# An antibody against a LytTR-type domain

A loop lysine stands at the centre of this site, where the starting antibody meets it with acidic and aromatic side chains from its heavy and light chains. The target is an HTH LytTR-type domain-containing protein from Lachnospiraceae, possibly just one domain of it. All structures and binding effects described here are computed, and none is measured.

Target: MRVRIEIEPELPEDEVIIRCRKVEEHILKLQQMAVDSGPGDSCIALQSGDTKYYVPLAQLLFFETEGKLVQAHTADRLYLTDRKLYELEESLPGSFMRISKSTIVNLDHIYSITRNLTASSIVEFYGTAKKVYVSRNYYKALTERLGEKRRKI

Starting antibody Fv: VH: EVQLVESGGGLVQPGGSLRLSCAASGFTISRYEMHWVRQAPGKGLEWVASILVYAGGTSYADSVKGRFTISADTSKNTAYLQMNSLRAEDTAVYYCARDPVGTLFGREPTGALDYWGQGTLVTVSS VL: DIQMTQSPSSLSASVGDRVTITCRASQSIGDWLAWYQQKPGKAPKLLIYSADDLESGVPSRFSGSRSGTDFTLTISSLQPEDFATYYCQQSDHIGDPYTFGQGTKVEIK

Predicted structure:
């Protein structure tokens, strides 16, 4: 099977074209993977009260444990999930990162980090007063990930 | 079978140095938070230091900050505690312990130390 | 810095007694508390993690509970092998150092 990527900057949207002699199971599997890998509007099912919401991942700032449950935070809302942080860590895109035993953050929303050499450091987000803490053991990894993304700014 | 074996303890003069080793088997230390906990004779447990190997982070108790350095060698599956400027109050049995970190293992972190070594005695005496 | 205040410092009990040991955190630590058993000349052994979860292989007579910043280890019917020193421990879930309680020695009456 030959595989190549053609770059056409003027395309209105990305497309996947599968050329085959006939449609067999391995071709259908490739089609399904292309559908599952589409960019953009991934959502996660979350709970608030009796209501299930389908929240875009791009709106989420962080996930944080609260007792046996996990909270998911946007700038102005709070949701719950029964998924564990380790399950979320395995399924979330690479813009999300664990920063302590209790917190996964969306790196794309971090506005500032205030370092505390003797305890946890404070992570603040654009457009909200919400904050989370990065543990001393995760601090270096977090700043390296942010430095890779933002060193030109 | 999970095992942690400490070594390198002994008698040392005040101001001296000593390096402790914690050889791990039955698991890979790169996926765990490794800890040193000490116990002075007839006293309680005191946390000393930790290393989260894959994230490169270390933490120290205030009583040892600047004098002790925790490290790990993943190729030898071994954690170390370099102890410098030793004082009489550093006299203790030093335990190595692990805290599982829930990432690729399908396990949530608990902050508990689920396996301990047998300890190695460090005596700081003139 | 989070202080763990453990009480009592020692107690005497008979086989079959119900034993209760308490630990108070100086600030909220959620459920991030563990209980350990230590016998003379041995390393500590994990009994309870996450405040009330029993470690694998630990007898069901051991249980943990939490009320706010107060944590309790209970042994429902003390056995001869349970005479030991018990420690609570808070974990560094937010960047604070790990700290242990002072210990509770359980002795034969």
């Amino acid at each position: 099977m030959r595989v190549r990527i053609e770059i056409e900057p003027e395309l209105p949207e990305d497309e996947v074209i599968i050329r085959c002699r006939k449609v067999e199971e391995h071709i259908l599997k490739l089609q399904q993977m292309a559908v599952d890998s589409g960019p953009g509007d991934s959502c996660i099912a979350l709970q608030s009260g009796d209501t299930k919401y389908y929240v875009p991942l791009a709106q989420l700032l962080f996930f944080e444990t609260e007792g046996k449950l996990v909270q998911a935070h946007t700038a102005d809302r709070l949701y719950l999930t029964d998924r564990k942080l380790y399950e979320l860590e395995e399924s979330l895109p690479g813009s999300f990162m664990r920063i302590s035993k209790s917190t996964i953050v969306n790196l794309d929303h971090i506005y500032s980090i205030t370092r505390n050499l003797t305890a946890s450091s404070i992570v603040e987000f654009y457009g909200t007063a919400k904050k989370v803490y990065v543990s001393r053991n995760y601090y270096k990894a977090l700043t390296e990930r942010l430095g890779e993304k933002r060193r030109k700014i | 079978e999970v095992q942690l074996v400490e070594s390198g303890g002994g008698l040392v003069q005040p101001g001296g140095s000593l390096r402790l080793s914690c050889a791990a088997s039955g698991f890979t230390i790169s996926r765990y938070e490794m800890h040193w906990v000490r116990q002075a004779p007839g006293k309680g447990l005191e946390w000393v230091a930790s290393i989260l190997v894959y994230a490169g982070g270390t933490s120290y108790a205030d009583s040892v900050k600047g004098r002790f350095t925790i490290s790990a060698d993943t190729s030898k599956n071994t954690a170390y505690l370099q102890m410098n400027s030793l004082r009489a109050e550093d006299t203790a049995v030093y335990y190595c312990a692990r805290d599982p970190v829930g990432t690729l293992f399908g396990r949530e972190p608990t902050g508990a130390l689920d396996y301990w070594g047998q300890g190695t005695l460090v005596t700081v005496s003139s | 810095d989070i202080q763990m205040t453990q009480s009592p410092s020692s107690l005497s009990a008979s086989v079959g007694d119900r034993v209760t040991i308490t630990c108070r955190a100086s600030q909220s630590i959620g459920d991030w508390l563990a209980w350990y058993q230590q016998k003379p000349g041995k390393a500590p052994k994990l009994l309870i993690y996450s405040a009330d979860d029993l470690e694998s292989g630990v007898p069901s007579r051991f249980s943990g509970s939490r009320s706010g910043t107060d944590f309790t280890l209970t042994i429902s019917s003390l056995q001869p092998e349970d005479f030991a020193t018990y420690y609570c421990q808070q974990s560094d879930h937010i960047g604070d150092p790990y700290t242990f309680g002072q210990g509770t020695k359980v002795e034969i009456k």

Numbering runs sequentially along each chain. Antibody residues are marked heavy or light, and unmarked residues, such as that lysine, K101, are the target's. Each variant is built on and compared with the working design, the best so far, and is set aside unless said to replace it.

## Around target N137 and K101

What happens when heavy S59, which hydrogen-bonds to N137, is changed in heavy S59D? The modelled interface deteriorates, and no reliable pose emerges. A charged group may suit the neutral asparagine less well than a hydroxyl does.

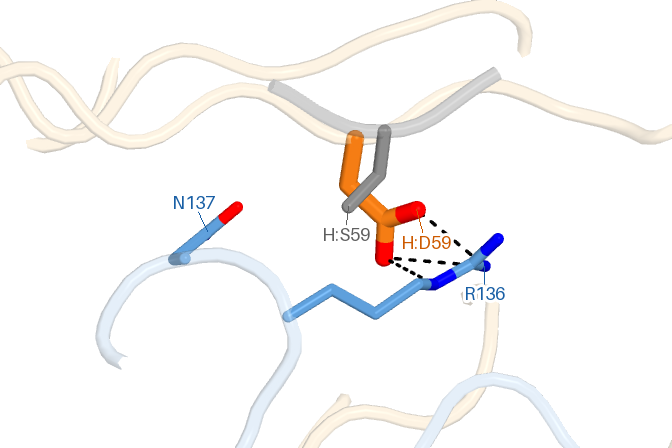
Heavy S59D beside target R136 and N137, with the old side chain gray, the new one orange and target residues blue. Only one of the repeated predictions is pictured each time, with dashes for its possible hydrogen bonds; a bond that most other predictions lack is treated as absent in the text.

How do heavy A55Q, heavy R107W and light G95H fare together? The alanine grazes N137, Y138 and A141, the arginine brushes Y86, and the glycine's backbone bonds to R136. The predicted effect is strongly negative. The antibody finds no dependable placement, perhaps because of added bulk, though no single change can be blamed.

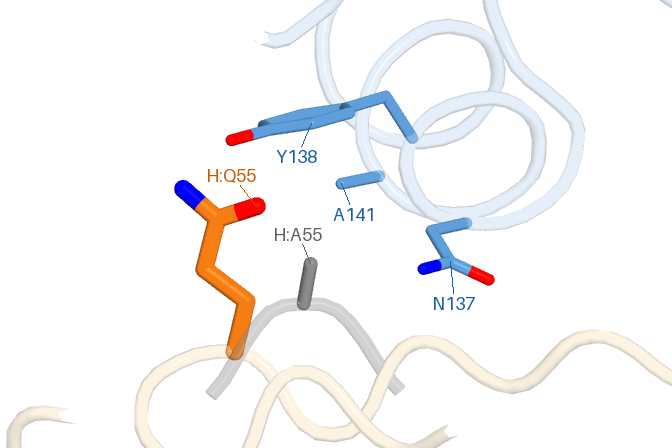
Heavy A55Q near target N137, Y138 and A141.

What about heavy E33D, heavy R107P and light D52R? Heavy E33 pairs with K101 and bonds to N137, heavy R107 brushes Y86, and light D52 pairs with K68. This variant comes out far behind in the prediction, with no trustworthy pose. Shortening one acid and making the other positive plausibly disrupts both salt bridges.

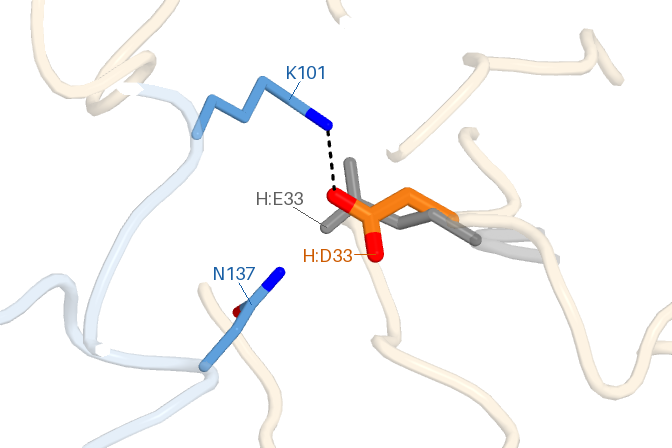
Heavy E33D with target K101 and N137.

Is there room for heavy S50H, heavy L52M and light W32L? The serine lightly touches N137, the leucine lies against N137 and Y138, and the tryptophan rests on K101. The set is predicted to impair binding severely. The pose is uncertain, but leucine would offer the lysine much less surface than a tryptophan ring.

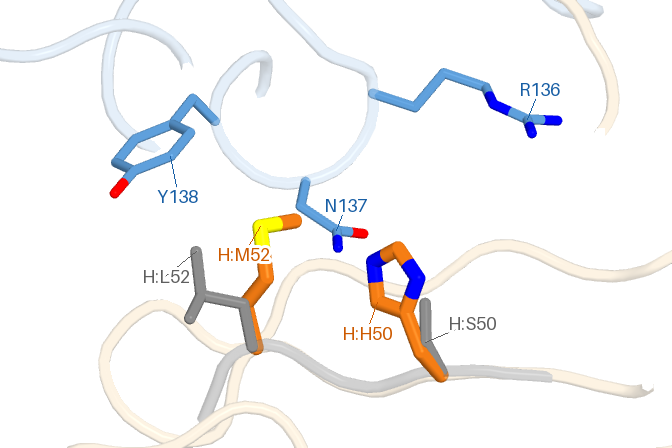
Heavy L52M and S50H, overlaid on the earlier pose, near target R136, N137 and Y138.

What follows from heavy L52H, heavy S59G and light D31G? These replace the leucine against N137 and Y138, the serine bonded to N137, and an aspartate skimming G67 and K68. The modelled interface deteriorates sharply and has no settled pose. Giving up both nonpolar packing and a hydroxyl at N137 may be responsible.

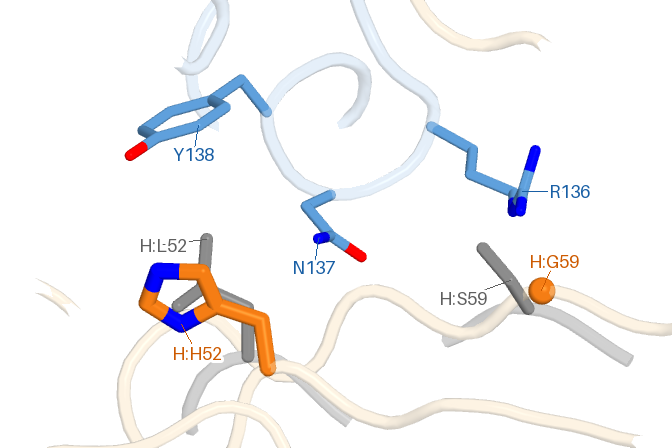
Heavy L52H and S59G beside target R136, N137 and Y138.

## The target's Y86 helix and R136 patch

Where do heavy V53T, R107E and E108D lead? The valine has no lasting contact and the arginine brushes Y86. The glutamate lies along K84, L85 and Y86, bonds to the Y86 backbone and pairs with R98. The modelled interface improves, and this becomes the working design. Heavy D108 keeps the salt bridge and bonds to the backbones of both L85 and Y86, although heavy P109 leaves R98. The shorter acid may fit the start of this helix better, but the other changes, whose contacts stay as they were, could also contribute.

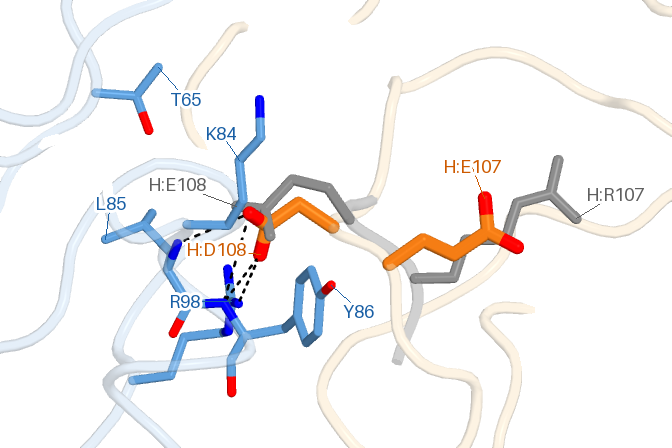
Heavy E108D and R107E with target K84, L85, Y86 and R98.

How does the prediction respond to heavy S59V, heavy T103V and light D96E? The serine bonds to N137, the threonine contacts Y86 and E89, and the aspartate lies against S135 and R136, holding the latter by a salt bridge and a bond to its backbone. The effect is negative. Heavy V59 rests on R136, heavy V103 retains only E89, and light E96 merely grazes A119 and R136. The lost polar contacts are a likely cause.

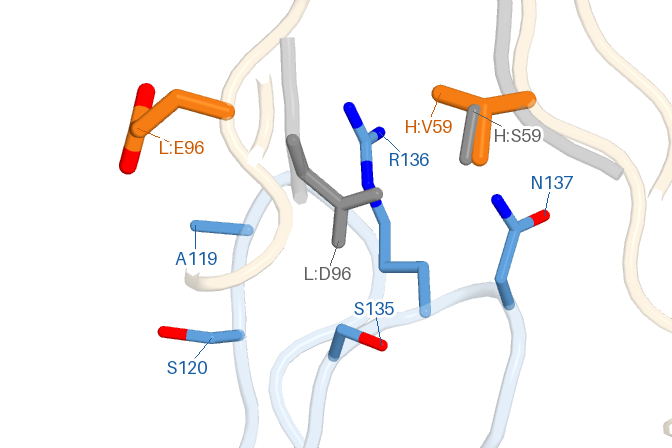
Light D96E and heavy S59V near target A119, S135, R136 and N137.

What do the aromatics of heavy T58Y, heavy D108F and light G95W do? The threonine's backbone bonds to N137, the aspartate holds L85, Y86 and R98, and the glycine now just brushes K101. They are predicted to impair binding greatly, leaving no credible pose. Phenylalanine cannot supply the aspartate's polar bonds, and the other rings may add crowding.

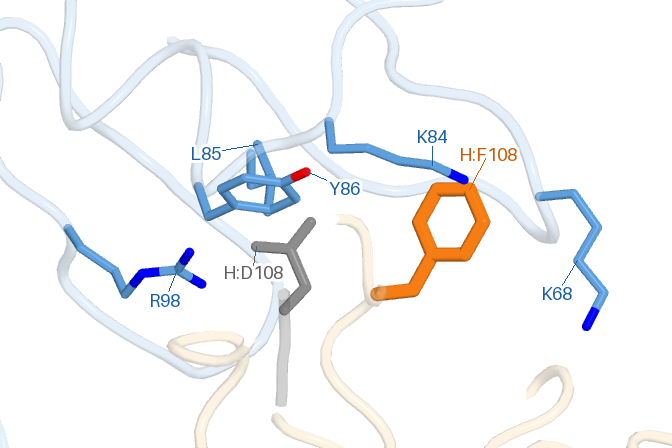
Heavy D108F, overlaid on the earlier pose, with target L85, Y86 and R98.

## The target's A119 loop and Y138

What does light P97I do to a position that only skims R136? It comes out ahead in the prediction and is carried forward. The isoleucine settles against A119, so added nonpolar contact probably helps, as might freeing the backbone from proline.

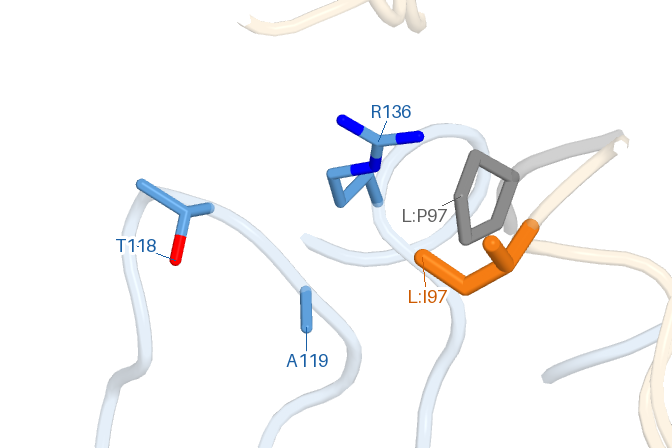
Light P97I near target T118, A119 and R136, with the old binder overlaid on the new pose.

How about heavy S30L, heavy Y54K and light G95Y? Only the tyrosine touches the target at this stage, faintly, at L28 and E89. The modelled interface deteriorates markedly. Light Y95 contacts A119 and S120, light H93 bonds to S102, and heavy L30 grazes V23 and L28, while heavy K54 holds nothing. Heavy S50, S59 and Y60 lose bonds to N137 and R136, which suggests that the new contacts displace more valuable ones.

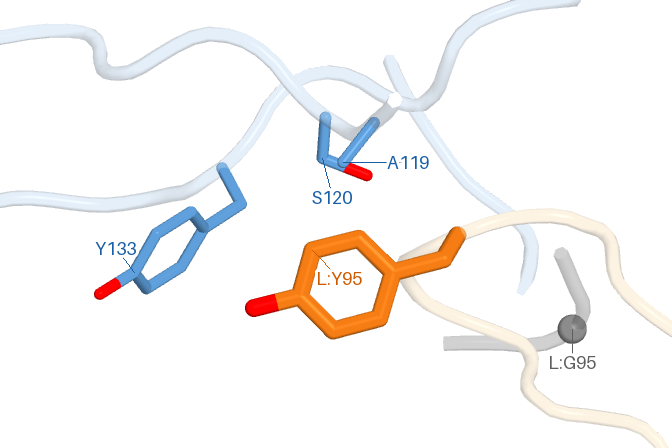
Light G95Y near target A119, S120 and Y133, with the old binder overlaid on the new pose.

What comes of heavy T28E, L52Y and P109Y? The threonine has no stable contact, the leucine covers N137 and Y138, and the proline rests on K101. The predicted effect is negative. Heavy Y109 adds packing on R98 and a bond to Y138, but heavy Y52 keeps only Y138 and heavy E28 stays out of contact. Heavy S50, S59 and Y60 again lose bonds, possibly because the rings shift the antibody.

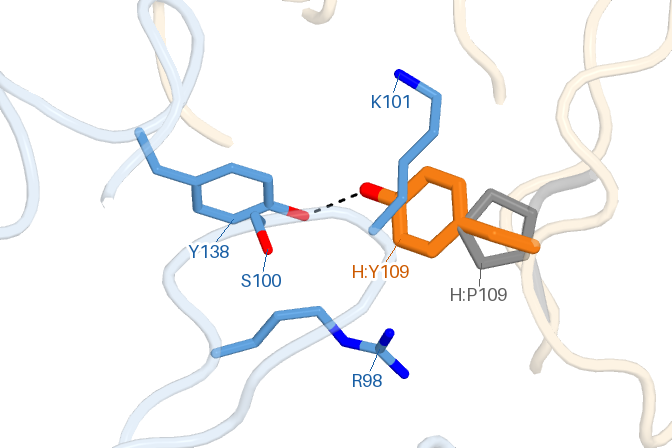
Heavy P109Y among target R98, K101 and Y138.

How do heavy A55W, heavy F105M and light W32E compare? The alanine sits on Y138, the phenylalanine has no regular partner, and the tryptophan covers K101 and S102. The variant falls far behind in the prediction. Heavy W55 reaches Y138 and A141, but light E32 and heavy M105 hold nothing, and heavy S50 and S59 release N137. New light-chain contacts at T65 and G67 apparently cannot offset these losses.

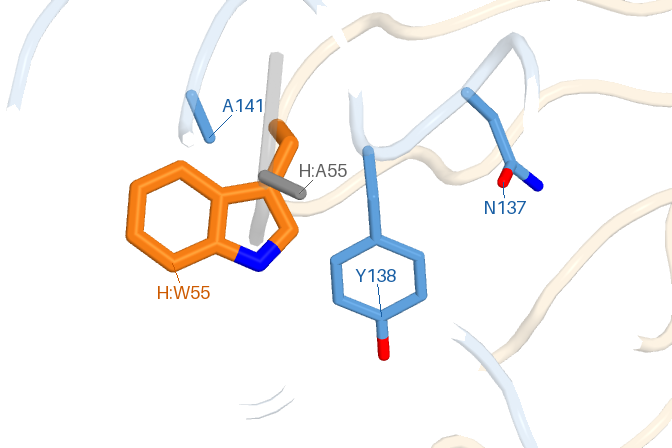
Heavy A55W by target N137, Y138 and A141.

## The heavy and light CDR3 loops

What does heavy G106W make of a glycine that skims Y86 and E90? The predicted effect is about neutral, and the working design stays. The tryptophan does lie against Y86, so extra contact here seems to bring no net gain.

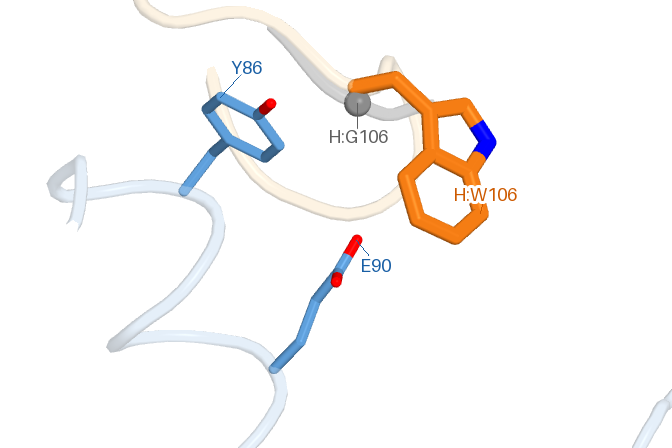
Heavy G106W beside target Y86 and E90.

What if heavy L104I, heavy D108E and light G95S come together? The leucine grazes V23 and L28, the aspartate holds L85, Y86 and R98, and the glycine has no steady partner. They are predicted to impair binding. Heavy E108 keeps the aspartate's contacts, heavy I104 meets V23 and Q31, and light S95 meets A119. The cost may lie elsewhere, since light Y98 loses its bond to K101 and heavy Y60 its bond to R136.

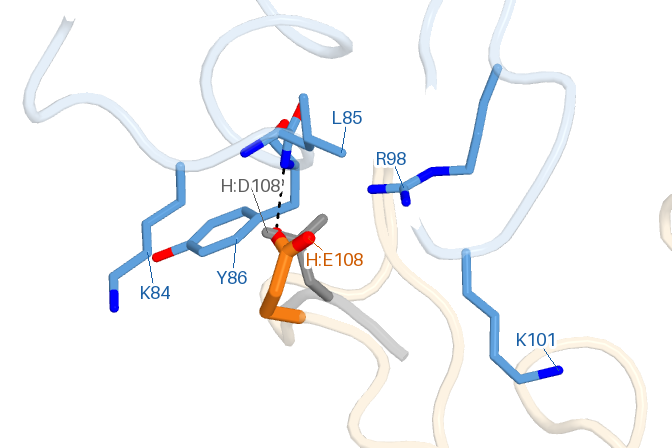
Heavy D108E with target L85, Y86, R98 and K101.

And what of heavy F105G, light S91Y and light G95S, at positions with no consistent target contact? The predicted effect is positive, and this becomes the working design. Light Y91 packs against K101, light S95 grazes T118, A119, S120 and R136, and heavy G105 stays clear. Heavy G57 gains a backbone bond with N137 and light H93 engages S120 and Y133, while heavy T103 leaves E89. Another ring against the lysine is a plausible benefit, though it is never tested alone.

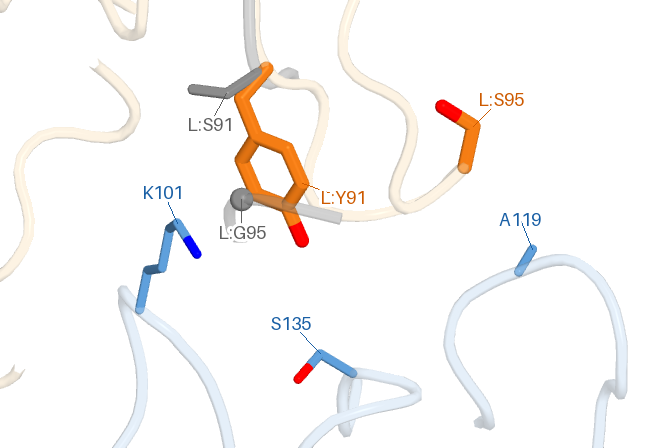
Light G95S and S91Y near target K101, A119 and S135, with the old binder overlaid on the new pose.

What results from heavy T58D, heavy P109R and light I94T? The threonine's backbone bonds to N137, the proline rests on K101, and the isoleucine bonds backbone to backbone with S120 while covering Y133. The modelled interface deteriorates heavily. Heavy D58 and light T94 keep the backbone bonds, but the packing on Y133 goes, heavy R109 finds no partner, and heavy S50 and S59 lose bonds to N137. Arginine is probably a poor neighbour for the positive K101 and R98.

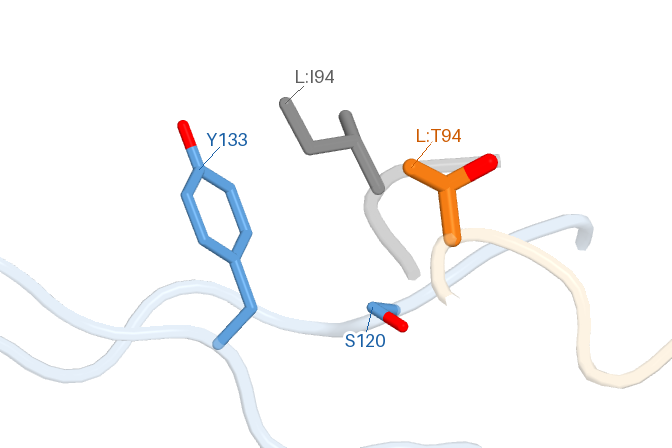
Light I94T with target S120 and Y133.

## What the target asks of a binder

The best design carries heavy V53T, F105G, R107E and E108D with light S91Y, G95S and P97I. It comes out far ahead of the start in the prediction, with a confidently modelled interface.

Its sequence: VH: EVQLVESGGGLVQPGGSLRLSCAASGFTISRYEMHWVRQAPGKGLEWVASILTYAGGTSYADSVKGRFTISADTSKNTAYLQMNSLRAEDTAVYYCARDPVGTLGGEDPTGALDYWGQGTLVTVSS VL: DIQMTQSPSSLSASVGDRVTITCRASQSIGDWLAWYQQKPGKAPKLLIYSADDLESGVPSRFSGSRSGTDFTLTISSLQPEDFATYYCQQYDHISDIYTFGQGTKVEIK

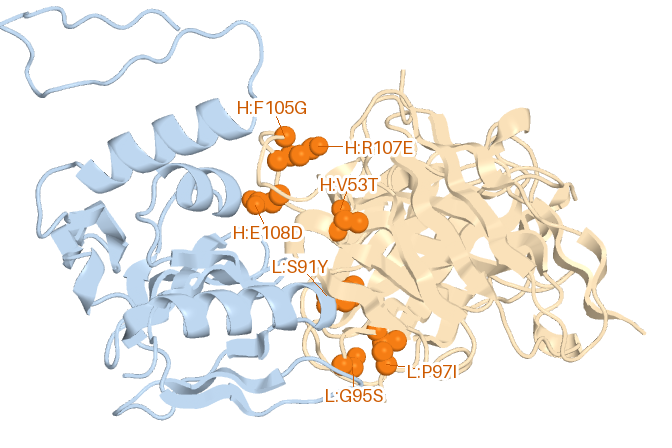
The final complex, with the target pale blue, the antibody pale orange and side chains that differ from the start as orange spheres.

The predictions favor surrounding K101 with an acid, heavy E33, and with rings: light W32, Y91 and Y98 and heavy P109. They also favor acids at the other positive sites, with heavy D108 at R98 and the L85–Y86 backbone, light D96 at R136, and light D52 and D53 at K68.

At N137 and Y138, the preferred partners are the small hydroxyls of heavy S50 and S59, the backbone of heavy G57 and T58, and the compact nonpolar heavy L52 and A55. Light H93 and I94 supply backbone bonds to S120 and cover Y133. Isoleucine is favored over proline at light 97, although its packing on A119 does not persist in the final model.

The predictions argue against changing heavy S59 and, with less certainty because the changes come in groups, against large side chains at light 95, removing light W32, or placing arginine beside the target's positive residues. Above all, they discourage new contacts that cost the hydrogen bonds to R136 and N137.